# Substitutions in a minibinder against a SmpA/OmlA domain protein

The target is a lipoprotein SmpA/OmlA domain-containing protein from Prevotellaceae.

Target sequence: MMSGKTLDRIELGQTKDEVRAIMKGSPDNKRFTETTEQWEYKRYVNLEYKIILIDFYQGRVVSFNMLDDRLLPPPPSITIGAGYSN

Starting binder: SRRRERRLRRAMEAAGFSDMQVRNFLRFVRREARASRGDREAARDALALSRASLSTFARRQGVSERTLRRLKRLARELFFRIASQ

All structures and changes in binding described here are computed predictions, not measurements.

## Trial 1: F to I at position 28, R to S at position 59

What happens when binder helix 2 trades a ring for a branched side chain and helix 3 loses a charge?

Result: Predicted affinity is far lower than for the starting design. Binder F28 rests against target L12 and G13, while R59 has no lasting contact. The variant cannot be placed reliably on the target, possibly because the ring is gone, though the substitutions are not separated.

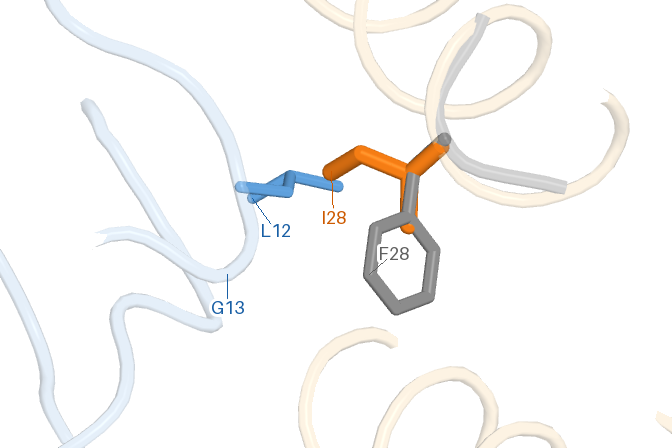
F to I at position 28, overlaid on the earlier pose, with the old side chain gray, the new one orange and target L12 and G13 blue. Each close-up shows one of several predicted models, with close polar atoms joined by dashes; a bond that most other predictions lack is treated as absent in the text.

## Trial 2: A to G at position 52

Does one methyl group in helix 3 matter?

Result: The variant scores far below the start. Binder A52 sits against target Y57, and with glycine no dependable pose emerges. Glycine probably both removes that packing and loosens the helix.

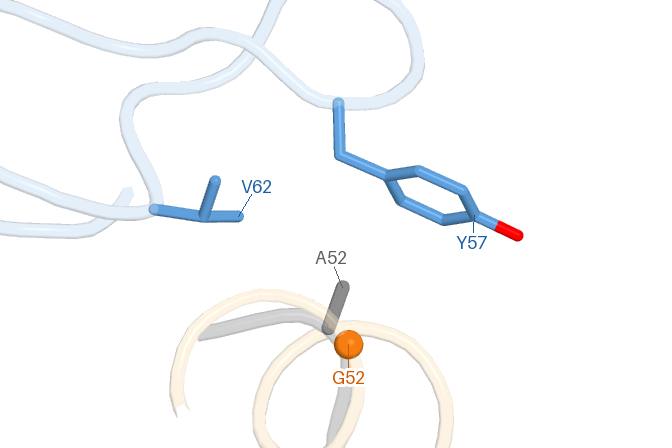
A to G at position 52, overlaid on the earlier pose, with target Y57 and V62.

## Trial 3: F to Q at position 28

How does a polar amide fare in place of the ring?

Result: Predicted affinity is much lower. The binder's packing on target L12 and G13 gives way to an uncertain pose. This substitution stands alone, suggesting that the target loop favors a broad nonpolar partner.

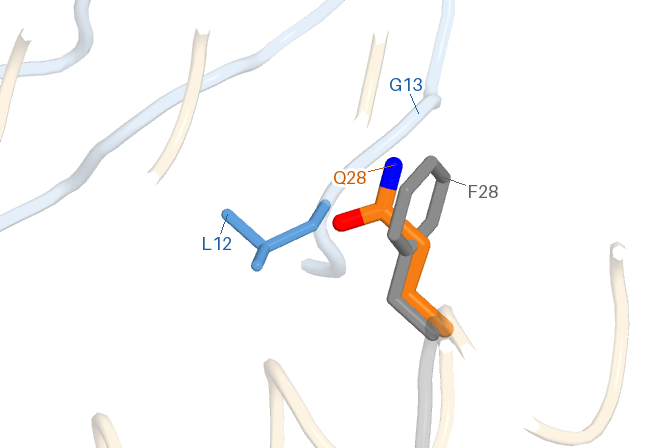
F to Q at position 28, with target L12 and G13.

## Trial 4: A to G at position 48

What does glycine do at the interface's edge in helix 3?

Result: It scores below the start. Binder A48 only grazes target Y57, yet the variant has no reliable placement. With so little contact to lose, a less stable helix is a plausible cause.

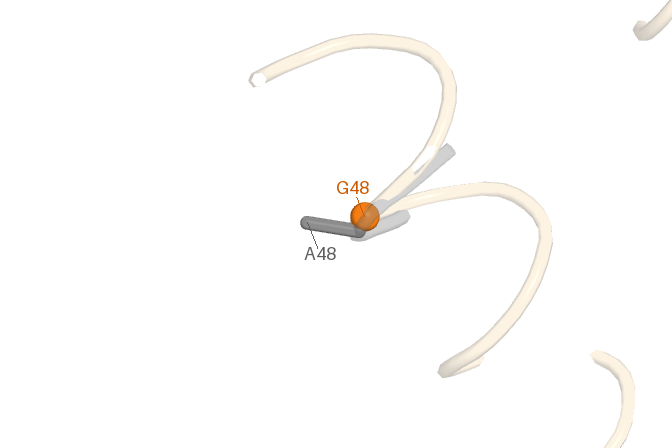
A to G at position 48, with no target residue close enough to draw.

## Trial 5: R to Q at position 60

What follows when a charged side chain in helix 3 becomes neutral?

Result: Predicted affinity is higher, and this becomes the best design so far. Binder R60 forms a salt bridge with target D55 and a hydrogen bond to S63. Glutamine instead hydrogen bonds to target D55, S63 and N65. Its amide both donates and accepts, which may suit this polar strand surface better than a charge does.

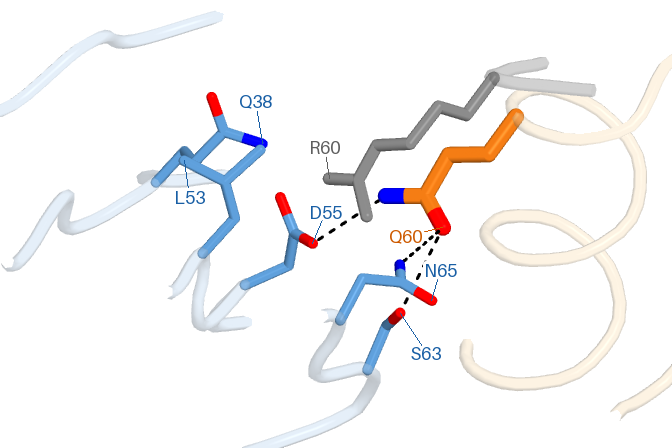
R to Q at position 60, with target Q38, L53, D55, S63 and N65.

## Trial 6: R to Y at position 27

How does an aromatic ring compare with arginine at this spot in helix 2?

Result: The variant scores below the best design so far. Binder R27 brushes target E11, whereas tyrosine packs against it. The added contact may not make up for losing a positive charge near an acidic residue.

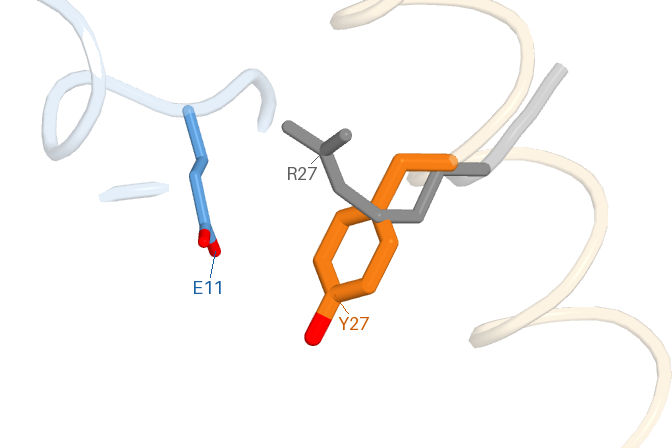
R to Y at position 27, with target E11.

## Trial 7: F to Q at position 57

What if a phenylalanine in helix 3 turns polar?

Result: This scores above the best design so far and is carried forward alongside Q60. Binder F57 only skims target V62 and S63, while glutamine settles against S63. A flexible polar side chain may fit better beside that serine.

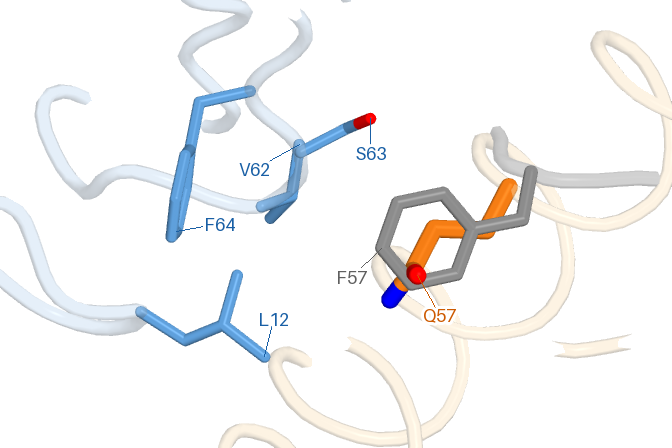
F to Q at position 57, with target L12, V62, S63 and F64.

## Trial 8: Q to A at position 60, Q to L at position 61

What comes of making neighboring glutamines in helix 3 nonpolar?

Result: Predicted affinity is far lower. Alanine cannot make binder Q60's hydrogen bonds to target D55, S63 and N65, and the pose becomes uncertain. Binder Q61 has no regular contact, so position 60 is the likelier cause, although leucine may contribute.

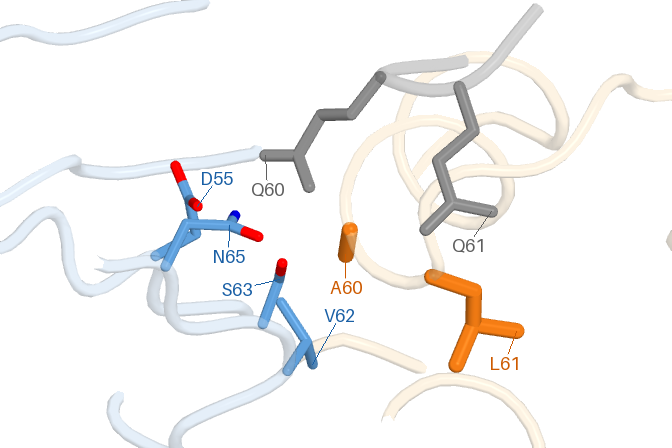
Q to A at position 60 and Q to L at position 61, overlaid on the earlier pose, with target D55, V62, S63 and N65.

## Trial 9: F to D at position 28, S to G at position 53

How does the binder respond to an acid in helix 2 and a glycine in helix 3?

Result: It scores far below the best design so far, with no trustworthy pose. Binder F28 covers target L12 and G13, while S53 lies against target V62 and hydrogen bonds to its backbone. Losing either side chain could be responsible.

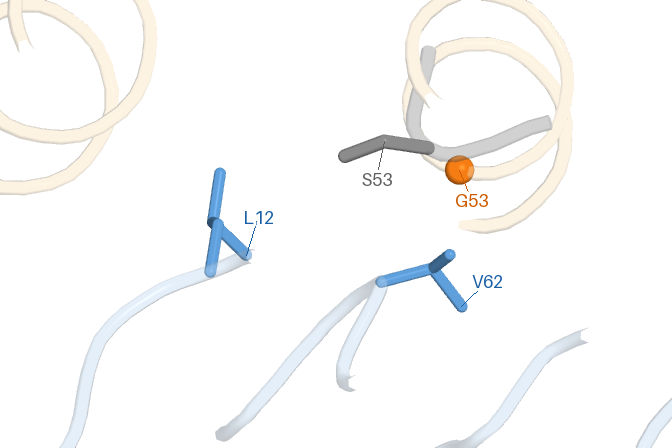
S to G at position 53, overlaid on the earlier pose, with target L12 and V62.

## Trial 10: T to V at position 56, Q to A at position 60

What is the effect of removing polar groups one turn apart in helix 3?

Result: Predicted affinity is lower. Binder T56 meets target D55 and V62, whereas valine meets T36 and V62, and A60 loses the glutamine's hydrogen bonds. Binder M20 gains packing on target F64, and Q57 bonds to the target's V62 backbone, apparently without compensating. Position 60 is again suspect but not isolated.

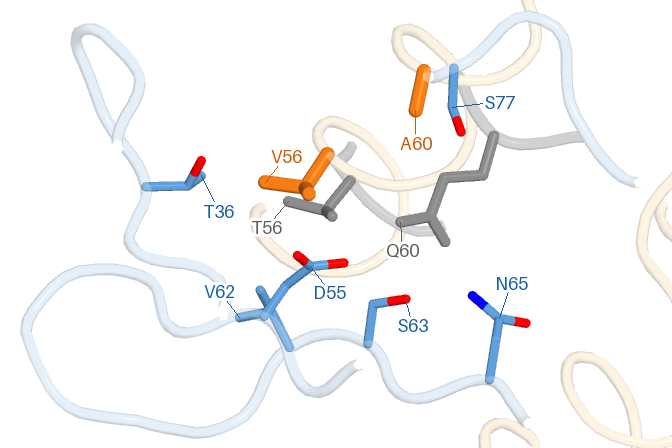
T to V at position 56 and Q to A at position 60, with target T36, D55, V62, S63, N65 and S77.

## Trial 11: R to Y at position 27

How does this substitution fare now that the binder carries Q57?

Result: It scores far below the best design so far. Here binder R27 has no persistent target contact, and the tyrosine variant cannot be placed with confidence. The contacts do not explain the drop.

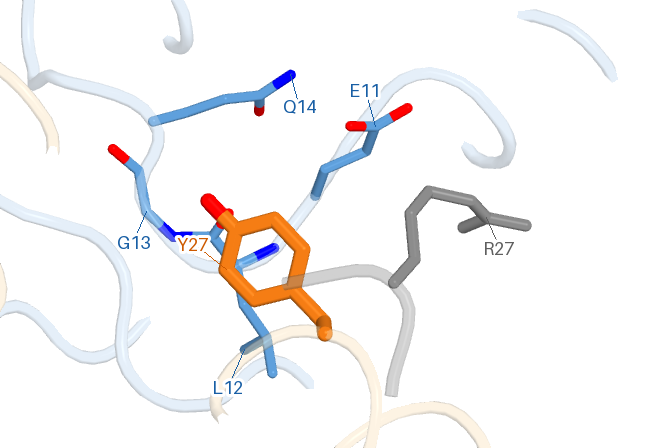
R to Y at position 27, overlaid on the earlier pose, with target E11, L12, G13 and Q14.

## Trial 12: S to Q at position 53

What does a longer polar side chain do here in helix 3?

Result: Predicted affinity is lower. Glutamine reaches target L12 and V62 but lacks serine's hydrogen bond to the V62 backbone. Binder Q57 now bonds to that backbone and N24 meets target L12, while binder L49 loses target V62. The site may favor serine's short reach.

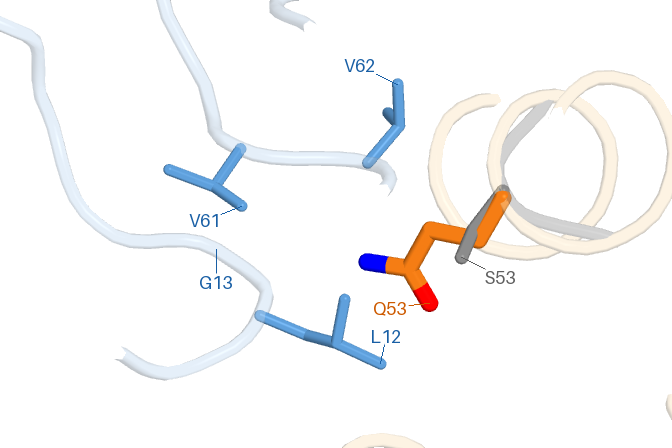
S to Q at position 53, with target L12, G13, V61 and V62.

## Trial 13: E to Y at position 32

What if an acid in helix 2 becomes aromatic?

Result: The designs score about the same, and the substitution is not kept. Binder E32 lightly touches target R60, and tyrosine only grazes target L12 and G13, so neither seems to contribute much. Binder T56 also loses its packing on target D55.

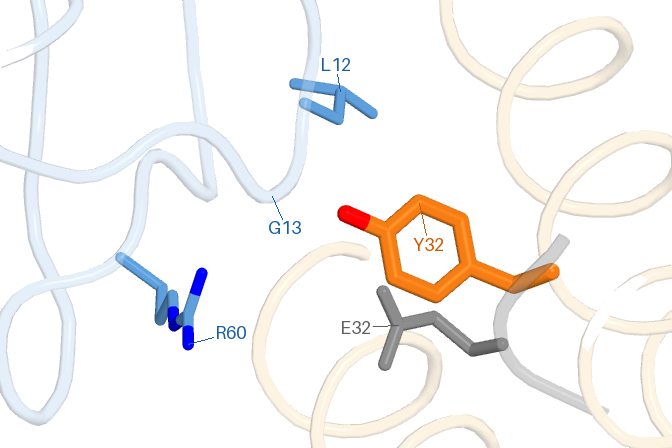
E to Y at position 32, with target L12, G13 and R60.

## Trial 14: L to Y at position 49

How does a larger side chain fare at this packing position in helix 3?

Result: Predicted affinity is far lower. Binder L49 lies against target R60 and V62. Tyrosine keeps those contacts, adds target G13 and V61, and hydrogen bonds to the R60 and V61 backbone. Binder M20 also gains target F64 and M66, and binder Q21 gains target N65. These gains do not explain the outcome, though the bulky ring may strain the fit.

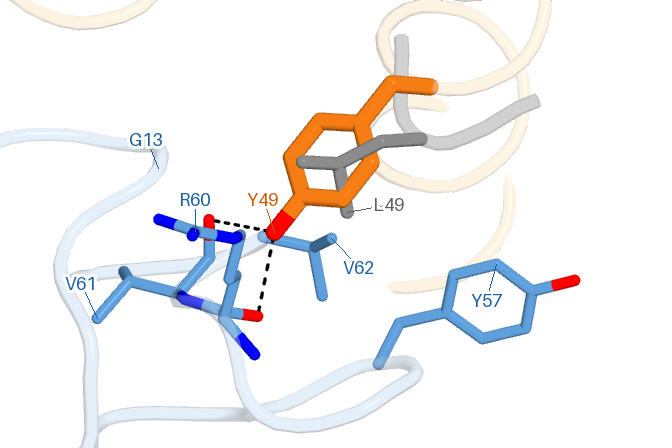
L to Y at position 49, with target G13, Y57, R60, V61 and V62.

## Trial 15: Q to R at position 21, R to G at position 59

What happens when helix 2 gains an arginine and helix 3 loses one?

Result: The pair scores above the best design so far, and both are carried forward. Binder Q21 brushes target N65, and arginine brushes S63, F64 and N65. Binder position 59 has no stable contact before or after. Such light contacts leave the gain unexplained, and neither substitution can be credited alone.

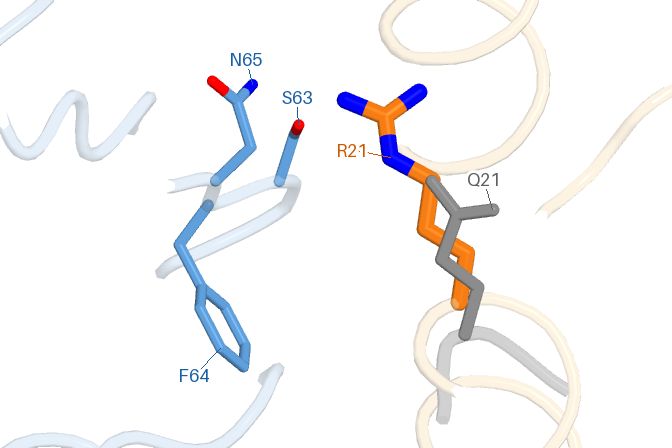
Q to R at position 21, with target S63, F64 and N65.

## Trial 16: R to P at position 40

What does proline do early in helix 3?

Result: Predicted affinity is essentially unchanged, so the binder keeps R40. Neither residue steadily engages the target. Proline is often tolerated near the start of a helix, which may apply here.

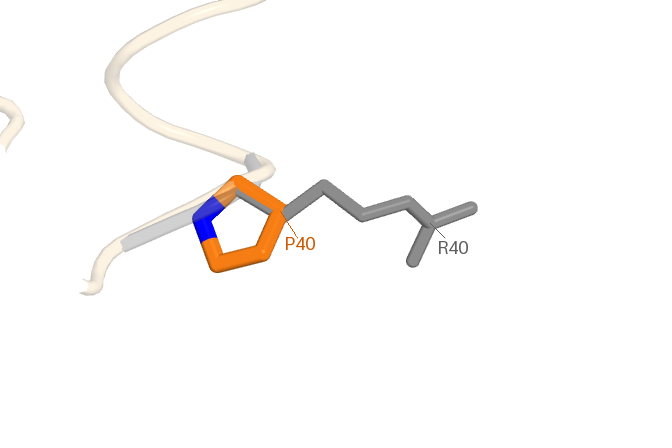
R to P at position 40, with the old binder overlaid on the new pose and no target residue close enough to draw.

## Trial 17: R to A at position 4

Does trimming an arginine in helix 1 make a difference?

Result: The variant scores about level with the best design so far and is not adopted. Neither side chain holds a target contact, which probably accounts for the tie.

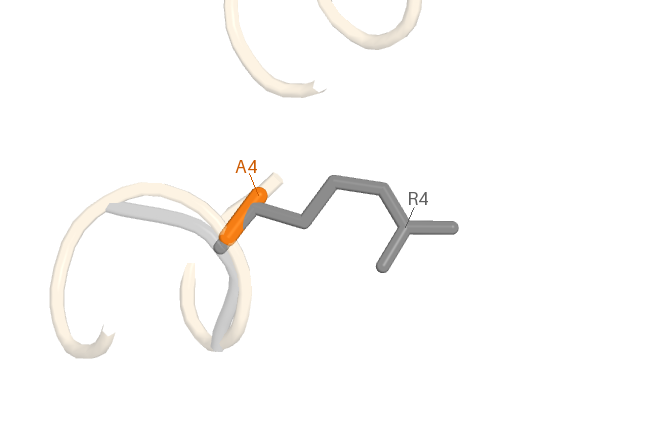
R to A at position 4, with no target residue close enough to draw.

## The final design

The overall best comes from trial 15: SRRRERRLRRAMEAAGFSDMRVRNFLRFVRREARASRGDREAARDALALSRASLSTQAGQQGVSERTLRRLKRLARELFFRIASQ

It carries Q to R at position 21, F to Q at position 57, R to G at position 59 and R to Q at position 60. Its predicted affinity is far higher than the start's, and its interface is modelled with confidence.

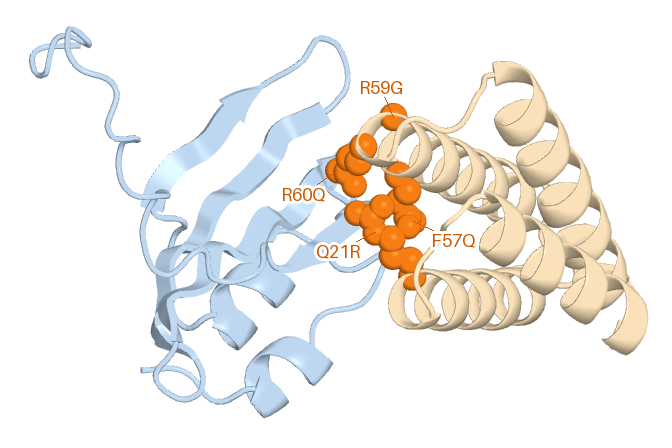
The final complex, with the target pale blue, the binder pale orange and side chains that differ from the start as orange spheres.

## What this target wants from a binder

At the target's loop, the predictions favor a nonpolar ring at binder position 28, lying on L12 and G13. Binder F25 also packs against target L12, and binder R31 forms a salt bridge with target E11 and bonds to the L12 backbone, though neither position is varied.

Along the target's strands, they favor compact binder side chains: L49 against target R60 and V62, A52 against Y57, S53 bonding to the V62 backbone, and T56 against D55 and V62. Glutamine is preferred to the starting residues at binder positions 57 and 60, with Q60 hydrogen bonding to target D55 and S63 in the final model.

The predictions argue against replacing binder F28, and against glycine at 48 or 52, tyrosine at 27 or 49, and glutamine at 53. They favor side chains of suitable size and chemistry over those that merely add contacts.